Student: The target is the lactose-specific phosphotransferase enzyme IIA component from Gammaproteobacteria.

Target sequence: MNKKISETQIMELICYAGECRSLLMQAIKKAKSFTFDEAEALIAQAEKSLLQAHSQQMALIAADEGEGELPTTIILVHAQDHIMNAVLLFDLAKELIDVYRQISHQSLNCK

Starting minibinder: SIVKNLKRLARLAEKVIEAPEEAEETFRQFNDTLDELKKEDAKLSEIMRRIVANLKRYFDNGFPDRVLEEVVDQIKIAVILWEANE

The predicted pose of the binder on its target:
Amino acid sequence: MNKKISETQIMELICYAGECRSLLMQAIKKAKSFTFDEAEALIAQAEKSLLQAHSQQMALIAADEGEGELPTTIILVHAQDHIMNAVLLFDLAKELIDVYRQISHQSLNCK
Amino acid sequence: SIVKNLKRLARLAEKVIEAPEEAEETFRQFNDTLDELKKEDAKLSEIMRRIVANLKRYFDNGFPDRVLEEVVDQIKIAVILWEANE
């Protein structure tokens, strides 16, 4: 296995997961201010980042399933944790936006 | 320099965790250091530019405690990769 490629993939995982997570946090903040068009645009951007993280994760899993053994490092474990946190936050952010939409209908009487 | 500012970001992020009573000053220094890195954008690799953007986005969103660990991890990896390419 090519260790240099694995280190690059780990850094990309952390980058894309962090990108997804930071966009989702921003989307929730926009939803709290009832700016839902911006929140949904940020969700769409976060989804693209999450797909990039999943793609790198799948490449690592495929490389590990071969005859060789990819070393498991603390940094790789942290990268997986960040991806799982981003996946959970993605689902929760969409639910939170729905909650804020419901609140906006009650508070602002908007149409 | 880029590596100096990256190491400073890592130190500042750890300081927020270790000394929360100084957090307002530490966050201000963190943001100033990010702005210095953004001025050097042309020298950054694509991945490092994305990391800097993510850090700025986290800062603007108010850095909840659990996000600080991810921030520290991203900075440390950026420093490692930068030093490996020297």
């Amino acid at each position: 296995m090519n260790k240099k490629i694995s280190e690059t993939q780990i850094m990309e995982l952390i980058c894309y997961a962090g990108e997804c997570r930071s966009l989702l946090m921003q989307a929730i903040k926009k939803a709290k201010s009832f700016t839902f068009d911006e929140a949904e645009a940020l969700i769409a951007q976060a989804e693209k980042s999450l797909l990039q993280a999943h793609s790198q994760q799948m490449a690592l899993i495929a490389a590990d399933e071969g005859e060789g053994e990819l070393p498991t490092t603390i940094i790789l474990v942290h990268a997986q944790d960040h991806i799982m946190n981003a996946v959970l936050l993605f689902d929760l952010a969409k639910e939170l936006i729905d909650v804020y939409r419901q609140i906006s209908h009650q508070s602002l009487n908007c149409k | 320099s880029i590596v100096k500012n990256l190491k400073r970001l890592a130190r500042l992020a750890e300081k927020v965790i270790e000394a929360p009573e100084e957090a307002e000053e530490t966050f201000r220094q963190f943001n100033d250091t990010l702005d210095e890195l953004k001025k050097e954008d042309a020298k950054l690799s694509e991945i490092m530019r994305r990391i800097v953007a993510n850090l700025k986005r986290y800062f603007d969103n108010g850095f909840p405690d659990r996000v600080l660990e991810e921030v520290v991890d991203q900075i440390k990896i950026a420093v490692i990769l930068w030093e490996a390419n020297e």

Tutor: Every structure and binding outcome here comes from computation, not experiment.

Student: What does R50Y do in the binder's third helix?

Tutor: It makes a far better predicted binder than the start and is carried forward. Arg50 lies against the target's Cys15 and Tyr16, with a salt bridge to Glu19 and a hydrogen bond to Gln52. Tyr50 simply rests on Cys15 and Glu19. Elsewhere, binder Asn54, Phe63 and Ala78 gain contact with target Ser22, Lys29 and Met11, respectively, so the ring may let the whole binder settle more snugly.

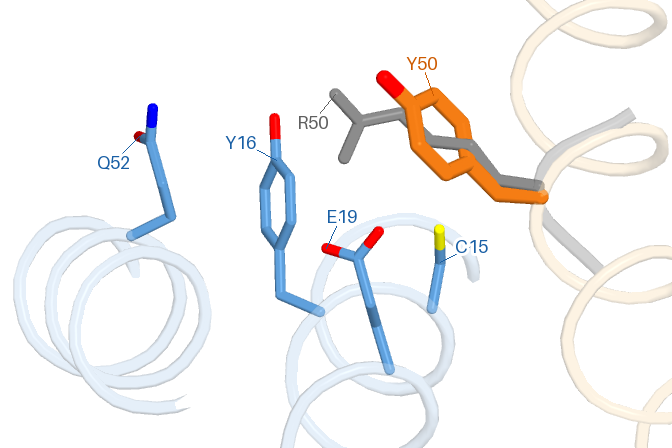
R50Y beside target Cys15, Tyr16, Glu19 and Gln52, with the old side chain gray, the new one orange and target residues blue. Here and below, any dashes link polar atoms that lie close in one sampled model; the description keeps to bonds found in a majority of the models.

Student: And I47Y, a turn earlier on that helix?

Tutor: This candidate ranks worse than the best design so far. Ile47 fits against target Met11, Glu12 and Cys15. Tyrosine keeps those contacts, reaches Thr8 and hydrogen-bonds to Glu12, but the binder's Lys43 loses its salt bridge to that same glutamate. The added bulk may cost more than it brings.

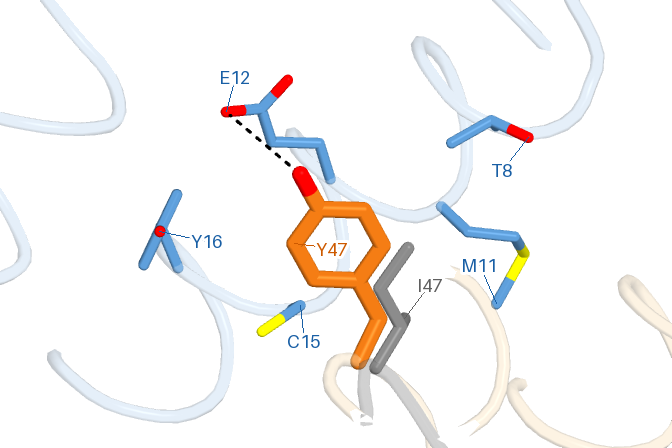
I47Y with target Thr8, Met11, Glu12, Cys15 and Tyr16.

Student: What about E70Q in the fourth helix?

Tutor: It is a far poorer predicted binder. Glu70 forms a salt bridge with target Arg21, whereas glutamine offers only a neutral hydrogen bond. Binder Asn54 also loses its hydrogen bond to target Ser22. Since glutamate and glutamine are nearly the same size, the negative charge is probably what matters.

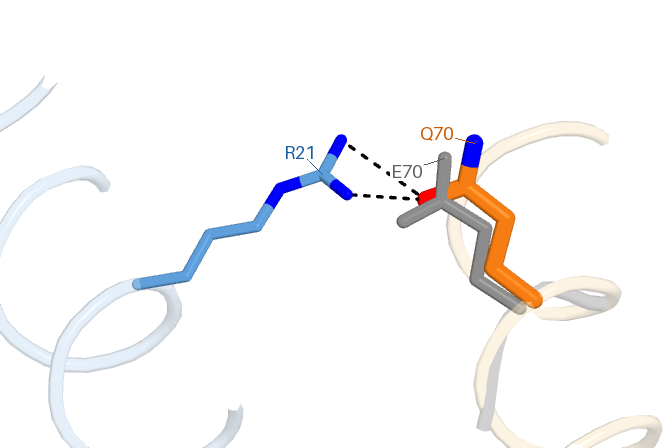
E70Q and the target's Arg21.

Student: How does Y58P fare in the third helix?

Tutor: It ranks far worse. Tyr58 covers target Ser22 and Met25 and hydrogen-bonds to the Ser22 backbone, while proline hardly reaches Ser22. Binder Arg57 loses its packing on Ser22 and its hydrogen bond to target Gln26, and binder Asn54 switches its hydrogen bond from Ser22 to the target's Cys15 backbone. Proline lacks a backbone amide hydrogen, so it may distort the helix as well as remove the aromatic surface.

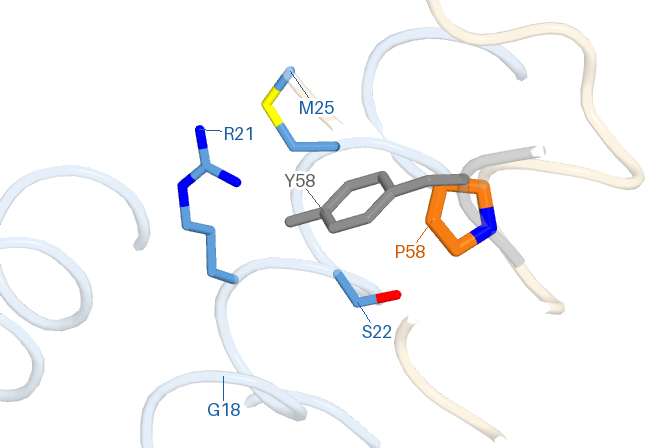
Y58P near target Gly18, Arg21, Ser22 and Met25.

Student: What happens with N54D, on the same helix?

Tutor: The candidate ranks better and becomes the best design so far. Asn54 touches target Glu19 and Ser22 and hydrogen-bonds to the serine. Asp54 keeps both Ser22 interactions and trades the packing on Glu19 for a hydrogen bond to its backbone. A carboxylate may accept the serine's hydrogen bond more strongly, though a gain from an acid so near a glutamate is hard to foresee.

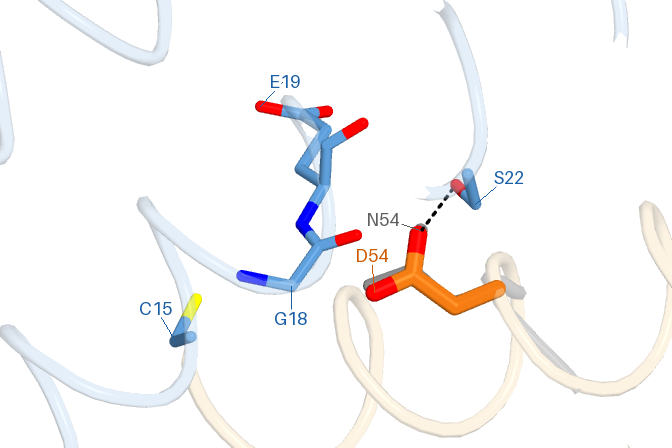
N54D facing target Cys15, Gly18, Glu19 and Ser22.

Student: And D54G at that same position?

Tutor: Glycine gives a poorer predicted binder, so Asp54 stays. The hydrogen bonds to target Glu19 and Ser22 disappear, leaving only a faint touch on Ser22, and binder Tyr58 loses its bond to that serine's backbone. Glycine's flexibility may also loosen the helix.

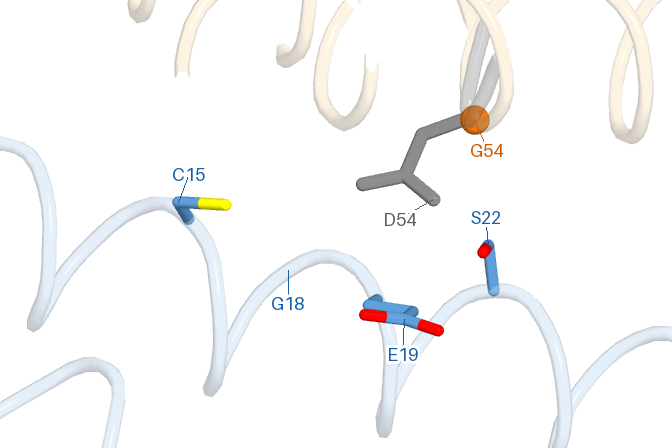
D54G with target Cys15, Gly18, Glu19 and Ser22.

Student: Where does Y58H rank?

Tutor: Far worse than the best design so far. Histidine still lies against target Ser22 and Met25 but lacks tyrosine's hydrogen bond to the Ser22 backbone. New contacts from binder Asn61 to target Lys29 and from binder Val67 to Met25 do not compensate. The smaller, more polar ring probably fills this site less well.

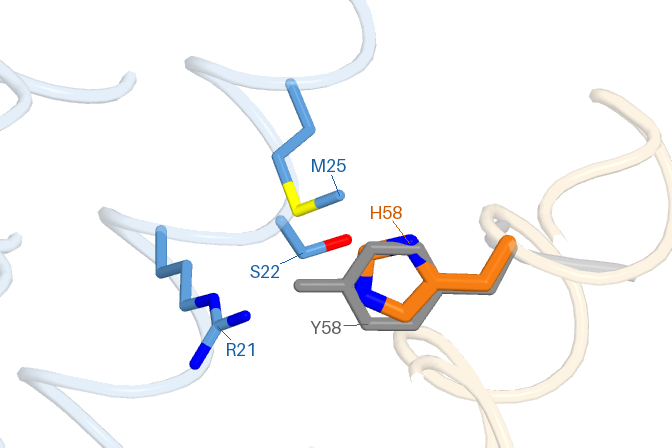
Y58H beside target Arg21, Ser22 and Met25.

Student: What does F63Y do, in the loop between the third and fourth helices?

Tutor: It ranks worse. Phe63 sits on target Met25 and Lys29, and tyrosine keeps both contacts while adding a hydrogen bond to the Met25 backbone. The contacts alone don't explain the drop. Perhaps stripping water from the hydroxyl costs more than the bond repays.

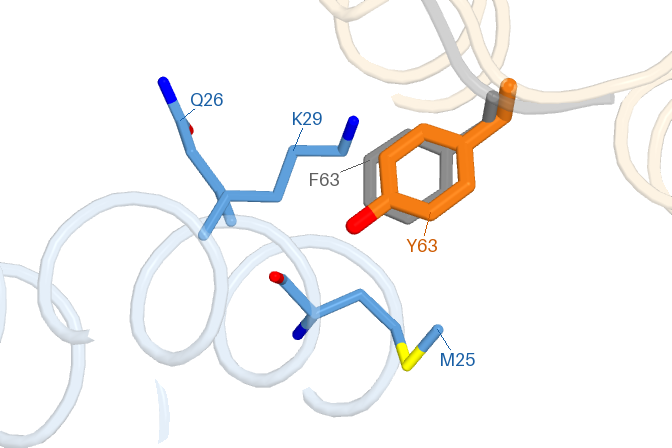
F63Y with target Met25, Gln26 and Lys29.

Student: How about M48E in the third helix?

Tutor: That mutation yields a far poorer predicted binder. Met48 only grazes target Met11, yet with glutamate the binder cannot be placed reliably on the target. So small a contact hardly accounts for that. Methionine may help hold the binder's own helices together, in a spot where a charge is disruptive.

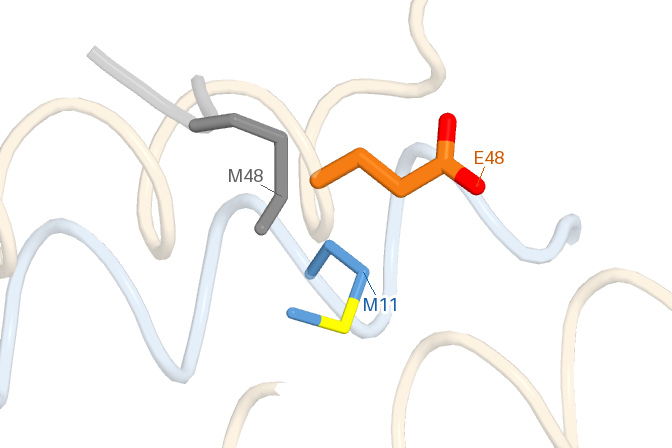
M48E near target Met11, with the variant laid onto the earlier design's pose.

Student: What comes of I77H in the fourth helix?

Tutor: The candidate ranks worse. Ile77 nestles against two hydrophobic target residues, Ile14 and Ile75. Histidine leaves both and touches target His78 instead. A polar ring seems a poor substitute for a branched hydrocarbon on this patch.

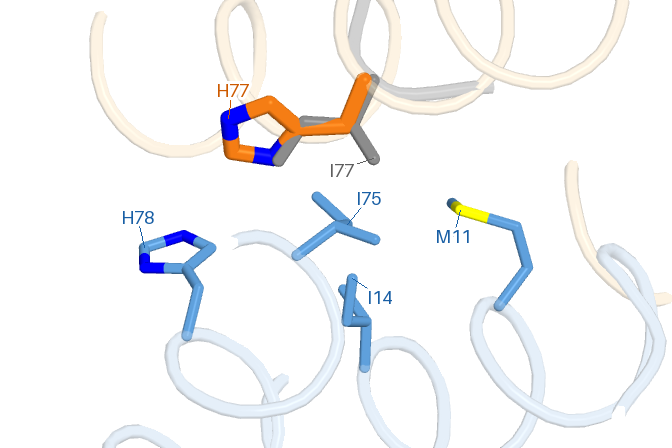
I77H among target Met11, Ile14, Ile75 and His78.

Student: And I77Y?

Tutor: It too is a poorer predicted binder than the best design so far. Tyrosine retains target Ile75 and both touches and hydrogen-bonds to target His78, but gives up Ile14. Both replacements lose that contact, which suggests Ile14 is a more valuable partner than His78.

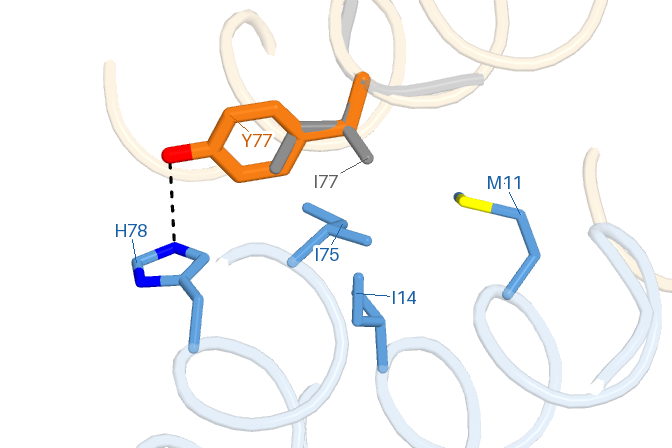
I77Y among target Met11, Ile14, Ile75 and His78.

Student: Back in the loop, what does F63L do?

Tutor: Leucine ranks far worse. Where phenylalanine spans target Met25 and Lys29, leucine just brushes Met25, and binder Asn61 also loses contact with target Gln26. Being hydrophobic is apparently not enough here without the reach and flat face of a ring.

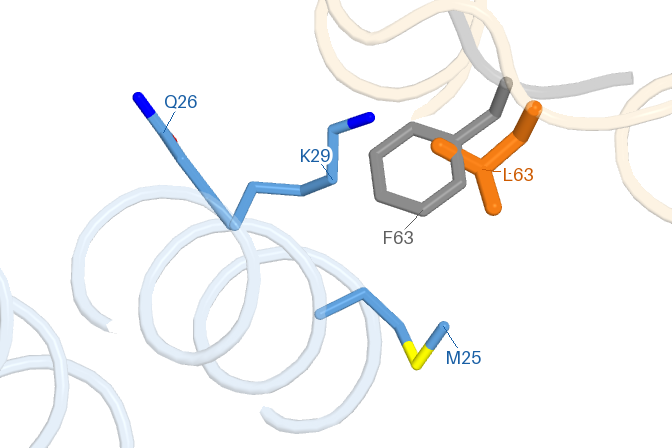
F63L beside target Met25, Gln26 and Lys29.

Student: What about W82D, late in the fourth helix?

Tutor: The result is a far poorer predicted binder. Trp82 spreads over target Glu7, Thr8 and Met11, whereas the aspartate candidate has no trustworthy modelled arrangement on the target. It probably suffers twice, by losing a broad packing surface and by bringing a negative charge toward Glu7.

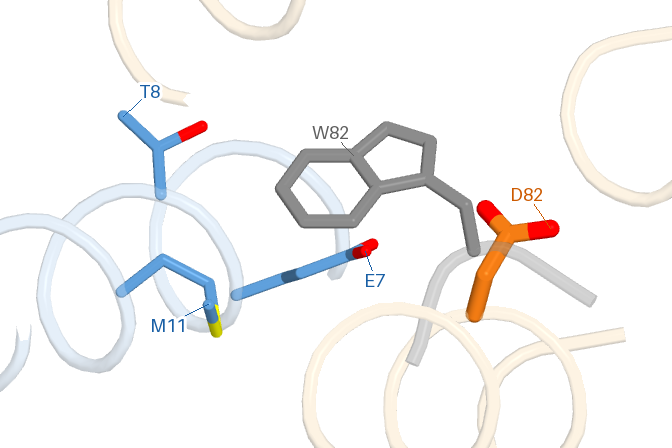
W82D with target Glu7, Thr8 and Met11.

Student: How does I47K compare?

Tutor: It ranks far worse. Ile47 lies against target Met11, Glu12 and Cys15, but with lysine the complex is too uncertain for contacts to be read. Although lysine could in principle pair with Glu12, this result and the tyrosine one suggest that the methionine and cysteine call for a compact, nonpolar neighbor.

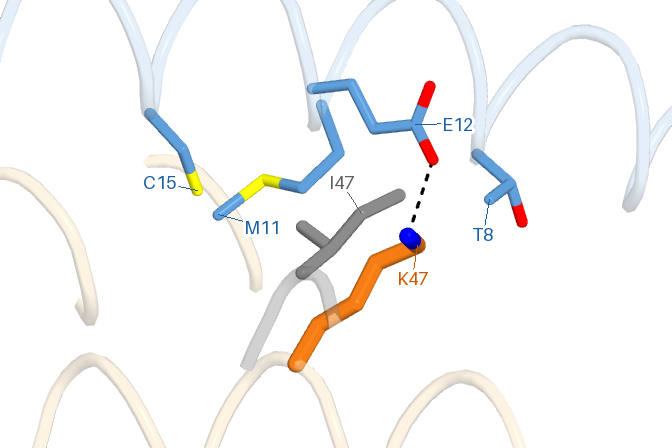
I47K with target Thr8, Met11, Glu12 and Cys15.

Student: And N61Q, toward the end of the third helix?

Tutor: Glutamine makes a far poorer predicted binder. Both side chains rest on target Gln26, and both versions keep a backbone hydrogen bond to target Lys29, so the contacts leave this unexplained. The extra methylene might be awkward to fit so close to the binder's loop.

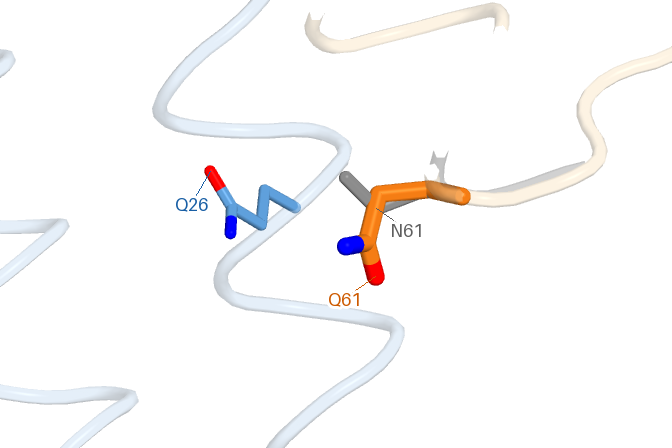
N61Q and the target's Gln26.

Student: What is the outcome for F63M?

Tutor: This candidate ranks far worse. Phenylalanine's contacts with target Met25 and Lys29 shrink to a glancing touch on Met25. Binder Asn61 picks up packing on Lys29, but binder Ile51 comes away from target Cys15. As with leucine, a side chain without a ring seems unable to cover this surface.

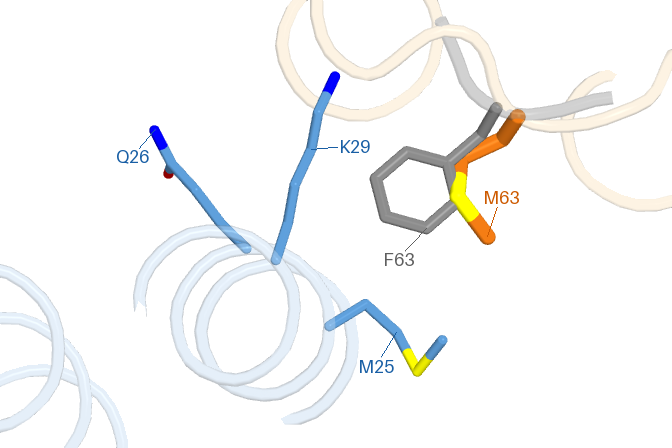
F63M near target Met25, Gln26 and Lys29.

Student: What does V67F do, early in the fourth helix?

Tutor: It gives a better predicted binder and is kept. Val67 makes no consistent contact with the target, while phenylalanine reaches target Met25. The binder's Tyr58 and Phe63 already touch that methionine, so a third ring probably buries it more fully. Methionine's polarizable sulfur generally sits well against aromatic rings.

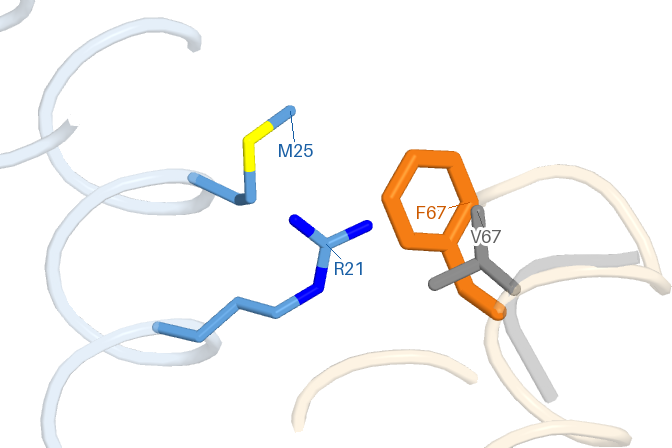
V67F beside target Arg21 and Met25.

Student: Which design is best overall?

Tutor: The one carrying R50Y/N54D/V67F. It ranks far better than the start, and its interface is predicted with confidence.

Final sequence: SIVKNLKRLARLAEKVIEAPEEAEETFRQFNDTLDELKKEDAKLSEIMRYIVADLKRYFDNGFPDRFLEEVVDQIKIAVILWEANE

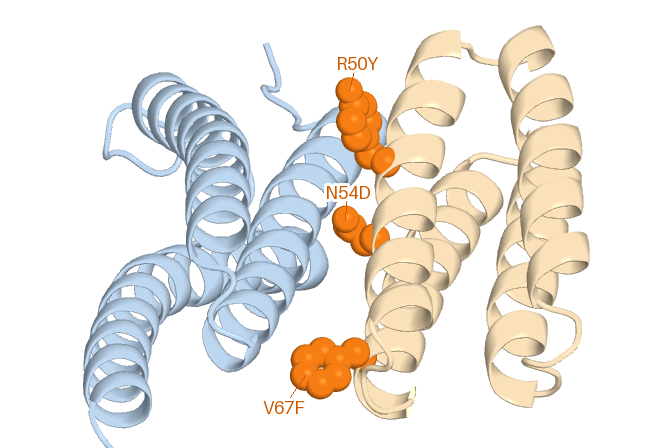
The whole final complex, with the target pale blue, the binder pale orange and the R50Y/N54D/V67F side chains as orange spheres.

Student: So what does this target want from a binder?

Tutor: The predictions favor two helices and a connecting loop that cover two largely nonpolar patches, with polar contacts between them. Around target Met25 they favor aromatic rings: the binder's Tyr58, Phe63 and Phe67. Around target Met11, Ile14 and Cys15 they favor compact isoleucines at binder positions 47 and 77, a broad tryptophan at 82 and tyrosine at 50. Binder Ile51, Ala78 and Leu81 also line that patch, though no mutation tests them.

Among the polar contacts, the favored binder residues are Asp54 for target Ser22, a charged Glu70 for target Arg21 and the short amide of Asn61 against target Gln26. Binder Met48 is worth keeping despite its slight contact.

The predictions argue against charges at binder positions 47, 48 and 82, glycine at 54, proline or histidine at 58, a longer amide at 61, and losing the ring at 63 or the charge at 70. They also disfavor polar rings at 47, 63 and 77, where tyrosine adds a hydrogen bond each time and still ranks worse.